Student: The target is a bacterial transcriptional regulator.
Target sequence: MIESLITNKTRLKLLLKFFLNKETTSYLRNLENEFGESSNAIRLELNRLEKADLLVSNFNGNRKYFRANDNHPLYGEINSILQKTVGLDTVIEKILKNVGDLNEAYLIGDLAIGKESGIIDLLLVGDDIDTRFVVALVTKAEKLVNKKIRYLILSENEKADYLQKQNALHIWSRE
Starting nanobody: QVQLQESGGGLVQPGGSLRLSCAASGTTSNDYQPGWYRQAPGKERELVASIVGGDNLFYAESVEGRFTISRDNVKNTLYLQMNSLKPEDTAMYYCRDFQTQSWGQGTQVTVSS

A model of the two together, with the target as the first chain:
Amino acid sequence: MIESLITNKTRLKLLLKFFLNKETTSYLRNLENEFGESSNAIRLELNRLEKADLLVSNFNGNRKYFRANDNHPLYGEINSILQKTVGLDTVIEKILKNVGDLNEAYLIGDLAIGKESGIIDLLLVGDDIDTRFVVALVTKAEKLVNKKIRYLILSENEKADYLQKQNALHIWSRE
Amino acid sequence: QVQLQESGGGLVQPGGSLRLSCAASGTTSNDYQPGWYRQAPGKERELVASIVGGDNLFYAESVEGRFTISRDNVKNTLYLQMNSLKPEDTAMYYCRDFQTQSWGQGTQVTVSS
């Protein structure tokens, strides 16, 4: 899908890395290890994205850290495209809106830190969530997104301790 | 349906170590999202550690640096290595599967001189 629009695989990985969760930061050597690609390919694309004002950077010690420029006029559109690309729109429509007693949900795991994954990891927060019904909803959604969906269910009073040091992305709340 | 059985509790002196195990059966899934809770006398259960998605680790601040959670997916077994134990760690320890909300029966850990 998006691979037909953005044919440079390194650029696509970098957009996923930084634009799905705006809190993600990284630097060249970490990206080399994660992507398994040459440092030259990643450096060229980091520099292009920074020149286009899509990434910003700062130094911390000897390392240049990058993050998304969330003030960029296209940030929201790129974020929305990436959410659809990883299947979060289907998760929201087919699972989260239908659970009933769900207060809010977060993306956790590899995708929450912008790492490519065939697995969507969810934190579901609510006090009376019907676990059998969640299994049914997840099973249907897995077929639609062609990814495995793992989840954990926490009560409201468990949420704060769990999220304190997690790289979590809030994706849904009950209105 | 997942059934959980804890073992490895006991009496230990302050500064000592114990290793808890949680065997999971009901073998239709290796996808359980496990964690360890504890409940001291007169207190509510509290989350001690979890390992979600294979490498998404959580530790309560009171145990960080002293406890290590791990899992063996071949044996369907969750472990909690507890080092530098303190009297405050005295509690019934339970394993939990966050997906099914299943609990084990617990294993007692007592840290006393």
Every structure here is computed, and so is every verdict on whether a change strengthens, weakens or preserves binding; none of it is measured. Step 1 is D31N. Asp31 sits in the binder's CDR1, where it packs against the target's Lys148 and forms a salt bridge with it. What happens when the charge goes?

Tutor: Predicted affinity is essentially unchanged. A change joins the template only if it is predicted to bind better, so Asp31 stays. Asn31 has just a marginal contact with Lys148. Asparagine is similar in size but neutral, so the salt bridge is lost, and that pairing probably adds little to the predicted binding.

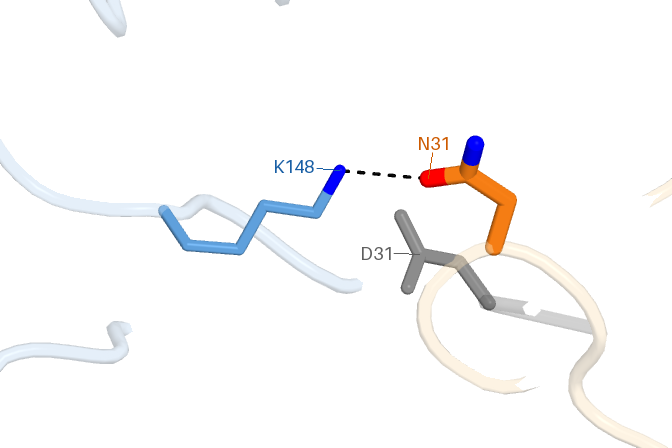
D31N, with the old side chain in gray, the new one in orange and the target's Lys148 in blue. These views use one predicted model apiece and draw its polar contacts as dashes; only those that persist from model to model count as bonds in the text.

Student: Step 2 is F98R, in CDR3. Phe98 packs on the target's Leu152 and Leu154, and its backbone hydrogen-bonds with the backbone of Ile153. How does arginine do there?

Tutor: It is a poorer predicted binder, and the template keeps Phe98. The model cannot place Arg98 with confidence, so there are no new contacts to read. The likely problem is a charged side chain facing leucines, which offer it nothing to pair with.

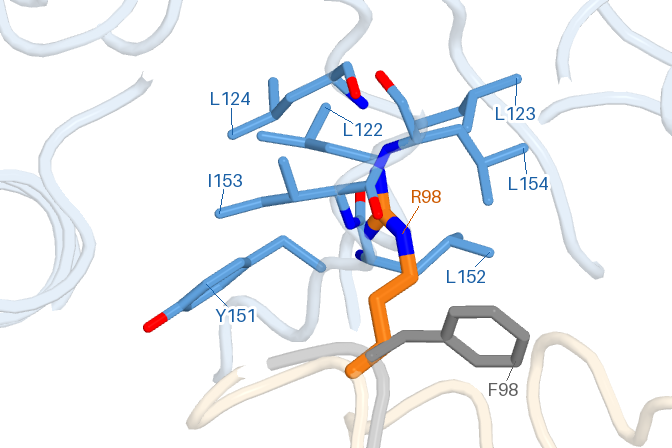
F98R laid onto the earlier design's pose, with target residues Leu122, Leu123, Leu124, Tyr151, Leu152, Ile153 and Leu154.

Student: Step 3 is G53D, in CDR2. Gly53 has no side chain, but its backbone hydrogen-bonds to the target's Arg150. Could an acid do well beside that arginine?

Tutor: The change is predicted to be very harmful, so Gly53 stays. No reliable position emerges for Asp53. Opposite charges might have suggested a gain, so the trouble may be size: glycine leaves room that any side chain would fill.

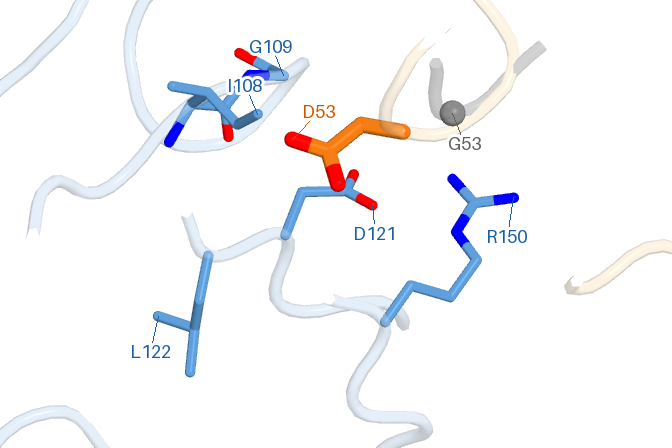
G53D laid onto the earlier design's pose, with target residues Ile108, Gly109, Asp121, Leu122 and Arg150.

Student: Step 4 pairs two changes, D31E/Q99W. Asp31 has its salt bridge with Lys148. Gln99, in CDR3, packs on the target's Tyr151, and its side chain hydrogen-bonds to that residue's backbone.

Tutor: The pair is predicted to bind far more weakly, and the template is unchanged. Neither new residue is placed confidently. D31E keeps the negative charge, while Q99W swaps a mid-sized polar side chain for a bulky aromatic one, so position 99 is the likelier culprit. The pair alone cannot prove it.

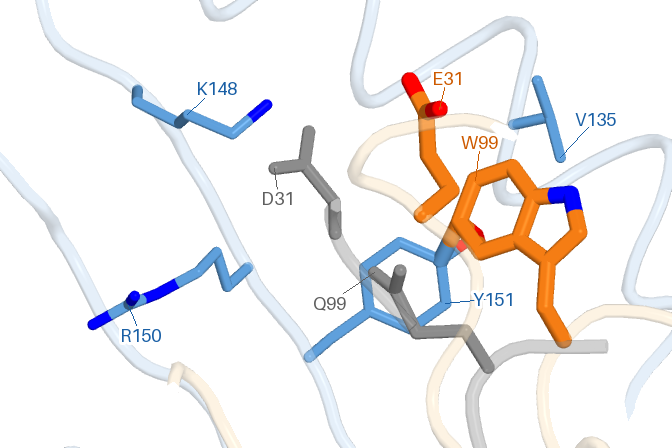
Q99W and D31E, with target residues Val135, Lys148, Arg150 and Tyr151.

Student: Step 5 is G53N/Q99E. That touches two residues we have met: Gly53, with its backbone bond to Arg150, and Gln99, which holds Tyr151.

Tutor: Predicted affinity is much lower, and both original residues remain. Again the model gives no trustworthy placement for either newcomer. Asn53 is neutral, yet like Asp53 it adds a side chain where glycine has none. That fits the idea of limited room, though Q99E may share the blame.

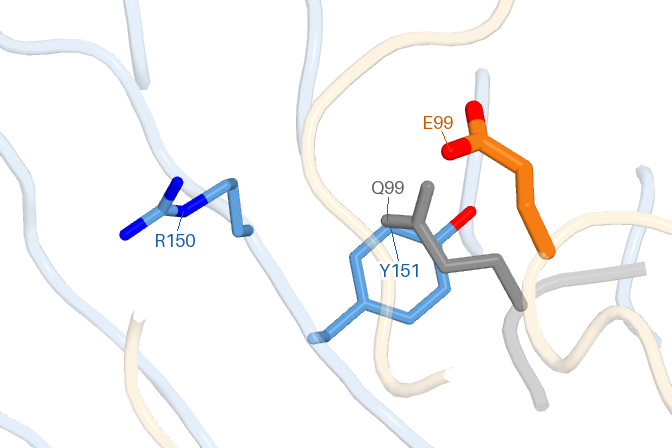
Q99E laid onto the earlier design's pose, with target residues Arg150 and Tyr151.

Student: Step 6 is L57F, in CDR2. Leu57 makes only slight contact with the target's Gln166. Does a larger, aromatic side chain matter?

Tutor: It is predicted to be harmless but no improvement, so Leu57 stays. Phe57 touches Gln166 just as lightly. Asp31 no longer packs on Lys148, with no visible effect on the prediction. One greasy residue replaces another at the edge of the contact, which probably explains the small effect.

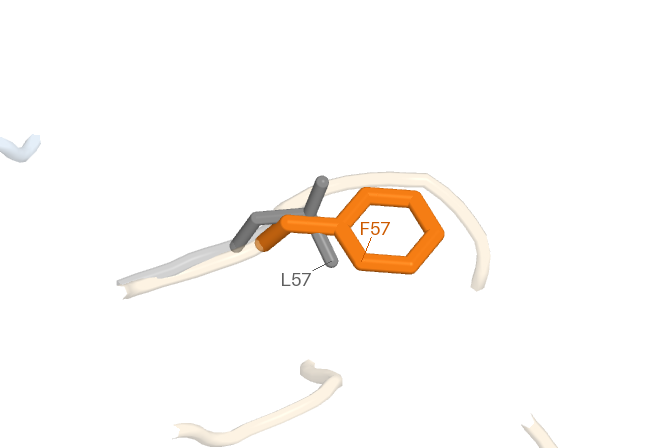
L57F, with no target residue close enough to be drawn.

Student: Step 7 is G54E, next door to Gly53 in CDR2. Gly54 lies near the target's Arg150 with hardly any contact.

Tutor: This one is predicted to bind better, and Glu54 joins the template. The contacts do not show why: Glu54 is no closer to Arg150 in any meaningful way, and a few are lost, including the backbone bond between Phe98 and Ile153 and the bond from Gln101's side chain to Ile153's backbone. A weak attraction between the new negative charge and Arg150 is possible, but only a guess.

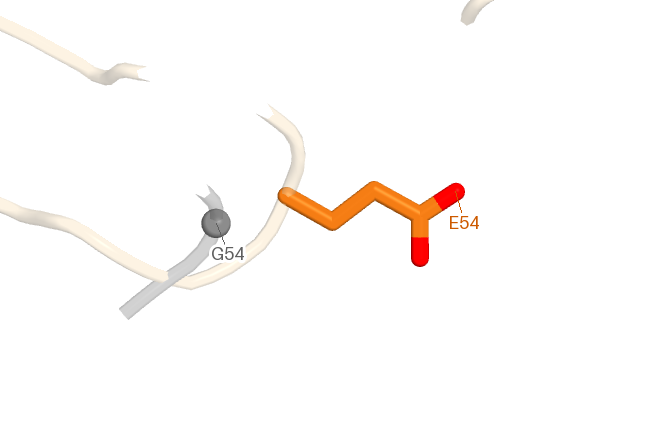
G54E, with no target residue close enough to be drawn.

Student: Step 8 tries F98R again, now with Glu54 present. Phe98 still packs on Leu152 and Leu154.

Tutor: It is a far poorer predicted binder, and Phe98 stays. Arg98 once more lacks a confident position. The earlier inference still holds: a charge suits this leucine-lined patch badly, and Glu54 does not rescue it.

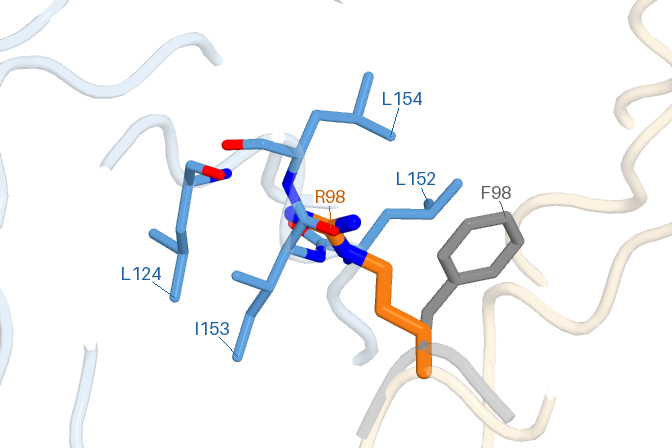
F98R laid onto the earlier design's pose, with target residues Leu124, Leu152, Ile153 and Leu154.

Student: Step 9 is Q99H. In the current template Gln99 packs on Tyr151.

Tutor: Predicted affinity is lower, so Gln99 is kept. His99 itself looks well placed: it packs on Tyr151 and hydrogen-bonds to it. The losses are elsewhere. Val52 leaves Leu152 for Ile108, and the binder's Arg71 comes near the target's Arg150, where like charges should repel. Those shifts may outweigh the local gain.

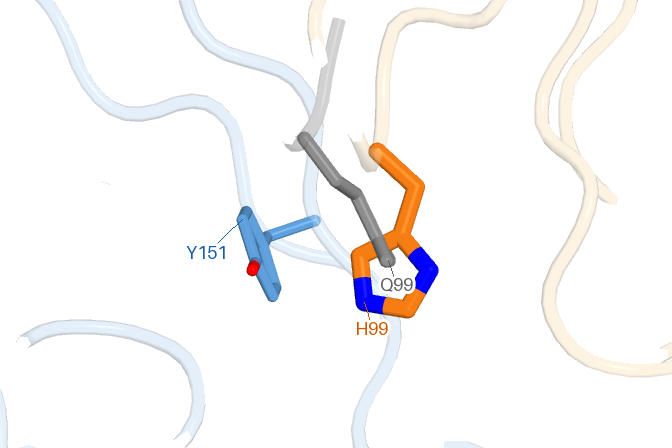
Q99H, with the target's Tyr151.

Student: Step 10 is S50V/F98T. Ser50, in CDR2, only grazes the target's Tyr162, while Phe98 packs on Leu152 and Leu154.

Tutor: The pair is predicted to bind more weakly, and neither change is carried forward. Val50 gains packing on Leu152, but Thr98 reaches only Leu152 and loses Leu154. Threonine is smaller and more polar than phenylalanine, which may cost greasy contact, though the two effects are not separated.

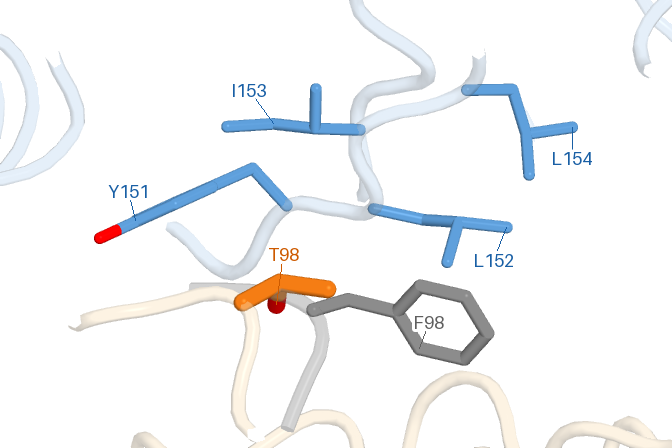
F98T, with target residues Tyr151, Leu152, Ile153 and Leu154.

Student: Step 11 is E54P/R96H. Glu54 is still barely in contact with Arg150, and Arg96, in CDR3, forms a salt bridge with the target's Glu158.

Tutor: Predicted affinity falls a long way, and the template stands. The whole pose shifts. His96 has no steady contact with the target, Pro54 merely grazes Asp110, Tyr37 loses its hydrogen bond to Glu158, and Val52 comes off Leu152. Both changes remove a charge, but with the binder resettled, neither can be singled out.

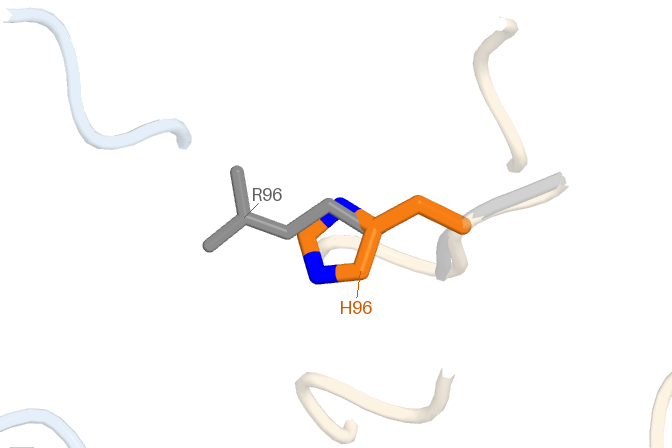
R96H, with the old binder laid onto the new pose and no target residue close enough to be drawn.

Student: Step 12 is F98Y, on its own. Tyrosine is phenylalanine plus a hydroxyl, so does it keep the grip on Leu152 and Leu154?

Tutor: It keeps both contacts, yet it is a poorer predicted binder, and Phe98 stays. Gln101's side chain even regains its bond to Ile153's backbone. The contact list therefore does not explain the drop; the added polar hydroxyl beside leucines is a plausible cause.

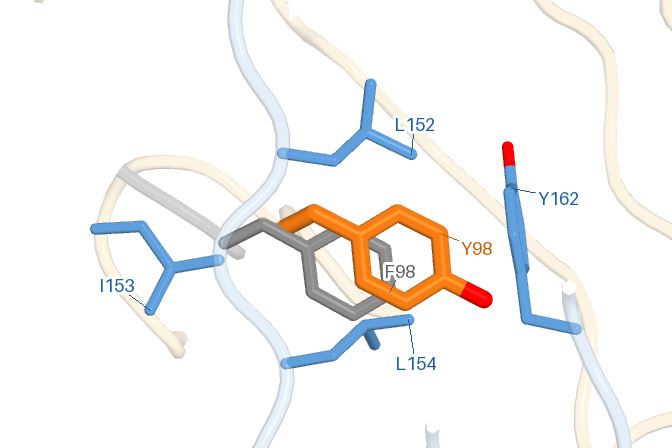
F98Y, with target residues Leu152, Ile153, Leu154 and Tyr162.

Student: Step 13 combines S50G/F98Y. Ser50 touches Tyr162 only lightly, and Phe98 holds the two leucines.

Tutor: The pair is predicted to be severely harmful, and the template does not move. Neither residue is placed with confidence. F98Y alone gave a milder loss, so S50G seems to add to the damage, perhaps because glycine makes the loop more flexible.

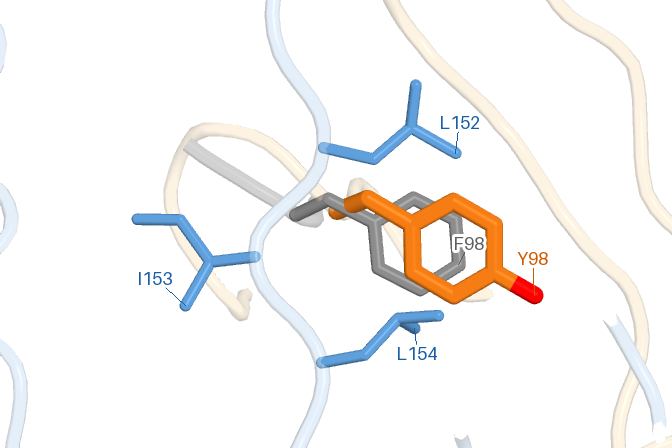
F98Y from the S50G/F98Y pair, with target residues Leu152, Ile153 and Leu154.

Student: Step 14 is V52D, in CDR2. Val52 packs on the target's Asp121, Arg150 and Leu152.

Tutor: It is predicted to bind far worse, so Val52 stays. Asp52 has no dependable position. A charged side chain is a poor match for Leu152 and would probably be repelled by Asp121.

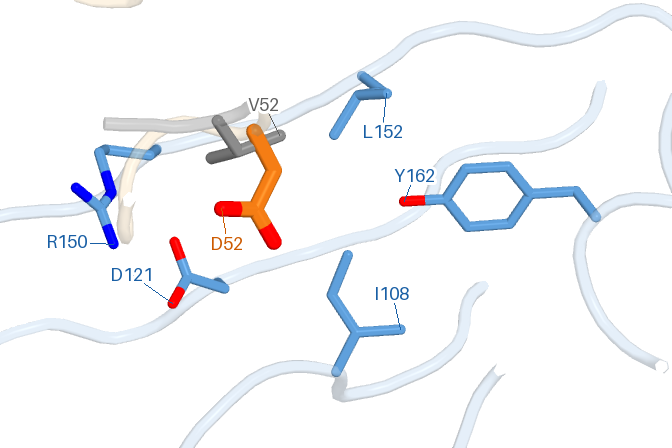
V52D laid onto the earlier design's pose, with target residues Ile108, Asp121, Arg150, Leu152 and Tyr162.

Student: Step 15 is G53E/Y59R. Gly53 now makes only slight contact with Arg150, and Tyr59, also in CDR2, is just as marginal beside the target's Lys165.

Tutor: The result is a much poorer predicted binder, and both originals remain. The model is unsure where either new side chain goes. Glu53 again puts bulk in place of glycine, and Arg59 brings a positive charge towards Lys165. Either could hurt, and the step does not say which does.

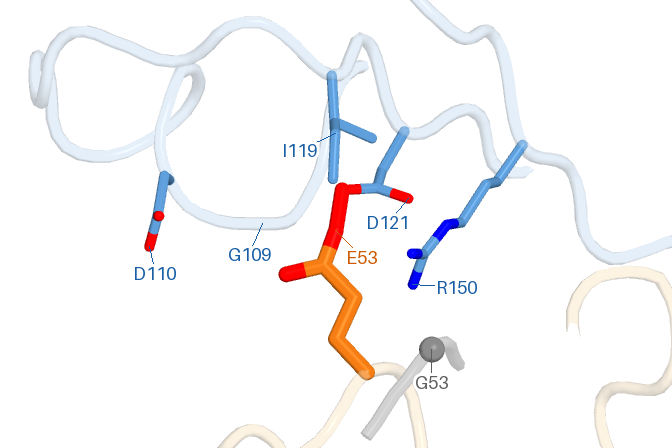
G53E, with target residues Gly109, Asp110, Ile119, Asp121 and Arg150.

Student: Step 16 is T28I/V52I. Thr28, in CDR1, has no steady contact with the target, and Val52 packs on Asp121, Arg150 and Leu152.

Tutor: Predicted affinity holds level, so the template is kept. Ile28 remains out of contact. Ile52 keeps Leu152 but drops the other two, while Asp31 comes near the target's Glu142, a like charge. Isoleucine is as greasy as valine, which may be why the pair is tolerated.

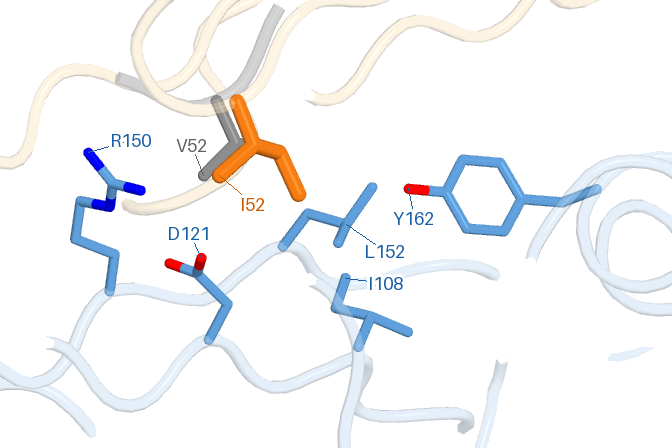
V52I, with target residues Ile108, Asp121, Arg150, Leu152 and Tyr162.

Student: Step 17 is Y32F/F98L. Tyr32, in CDR1, makes no steady contact with the target. Phe98 packs on Leu152 and Leu154.

Tutor: The pair is predicted to bind far more tightly, and both changes enter the template. Leu98 packs on Leu152, and its backbone again bonds with that of Ile153. Leu154 is given up, as is the salt bridge between Arg96 and Glu158. Leucine is compact and wholly nonpolar, which should suit this patch, but Y32F came along too, so the credit cannot be divided.

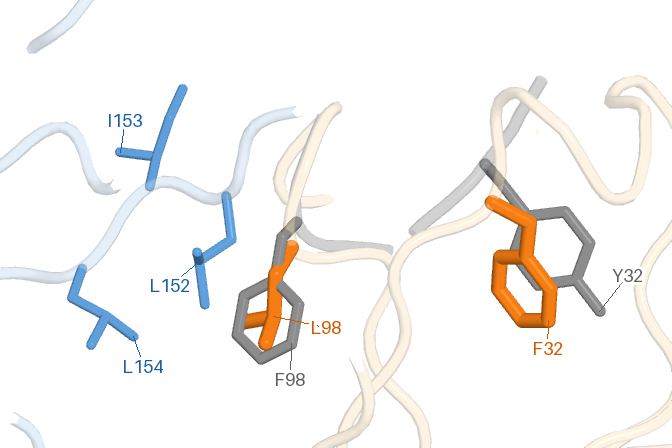
F98L and Y32F, with target residues Leu152, Ile153 and Leu154.

Student: Step 18 is N56P/L98F. Asn56, in CDR2, hydrogen-bonds to the target's Gln166, and Leu98 has the contacts just described.

Tutor: Predicted affinity drops sharply, and the template keeps Asn56 and Leu98. Phe98 recovers Leu154 and retains both Leu152 and the backbone bond, so its own contacts do not explain the fall. Pro56 has no steady contact, and proline's nonpolar side chain cannot replace the lost hydrogen bond. That is a likely part of the cause, not an isolated one.

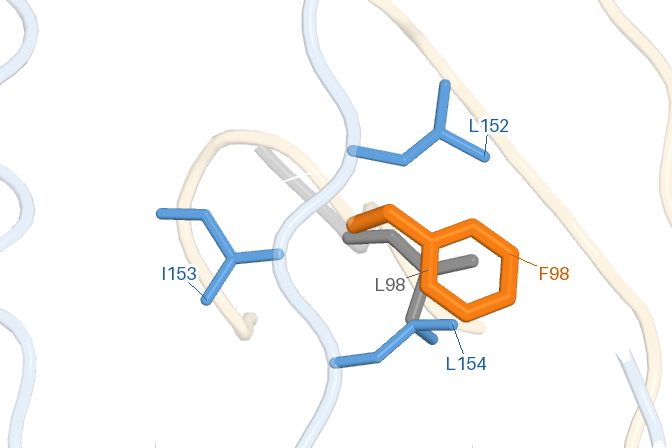
L98F, with target residues Leu152, Ile153 and Leu154.

Student: So which design finishes as the best?

Tutor: The one from step 17, which carries G54E, Y32F and F98L and is predicted to bind far better than the start.
Final nanobody: QVQLQESGGGLVQPGGSLRLSCAASGTTSNDFQPGWYRQAPGKERELVASIVGEDNLFYAESVEGRFTISRDNVKNTLYLQMNSLKPEDTAMYYCRDLQTQSWGQGTQVTVSS

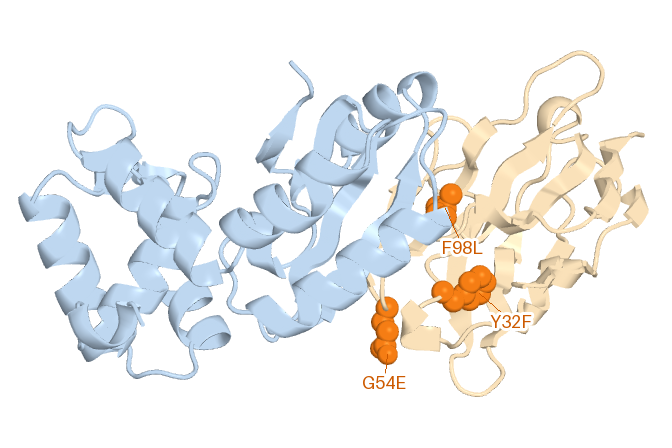
The whole final complex, with the target in pale blue, the binder in pale orange and the side chains that differ from the start as orange spheres.

Student: What does this target want from a binder?

Tutor: The predictions favor a greasy centre with polar and charged contacts around it. At the centre, binder positions 98 and 52 meet the target's Leu152. Position 98 should be nonpolar: arginine fails twice and tyrosine once on their own, and threonine fails in a pair. Leucine looks best, though it arrived with Y32F. Position 52 accepts valine, and apparently isoleucine, but not aspartate.

Gly53 is best left alone. Aspartate fails there by itself, and asparagine and glutamate fail in pairs. At neighbouring position 54, glutamate is favored over glycine, for reasons the contacts leave open. Gln99 suits Tyr151; histidine is worse alone, and tryptophan and glutamate accompany large losses.

Around the edge, Tyr37 hydrogen-bonds to Glu158, Glu64 pairs with Lys165, and Phe58 packs on Asp161, Tyr162 and Lys165; none of these three was varied. Asn56, bonded to Gln166, seems worth keeping, with some doubt because its replacement came in a pair. Asp31's salt bridge with Lys148 looks dispensable, since asparagine does as well. Arg96 is unresolved: the best design lacks its salt bridge, yet R96H appeared in a pair that failed.

Above all, avoid placing charge against Leu152 or adding a side chain at position 53.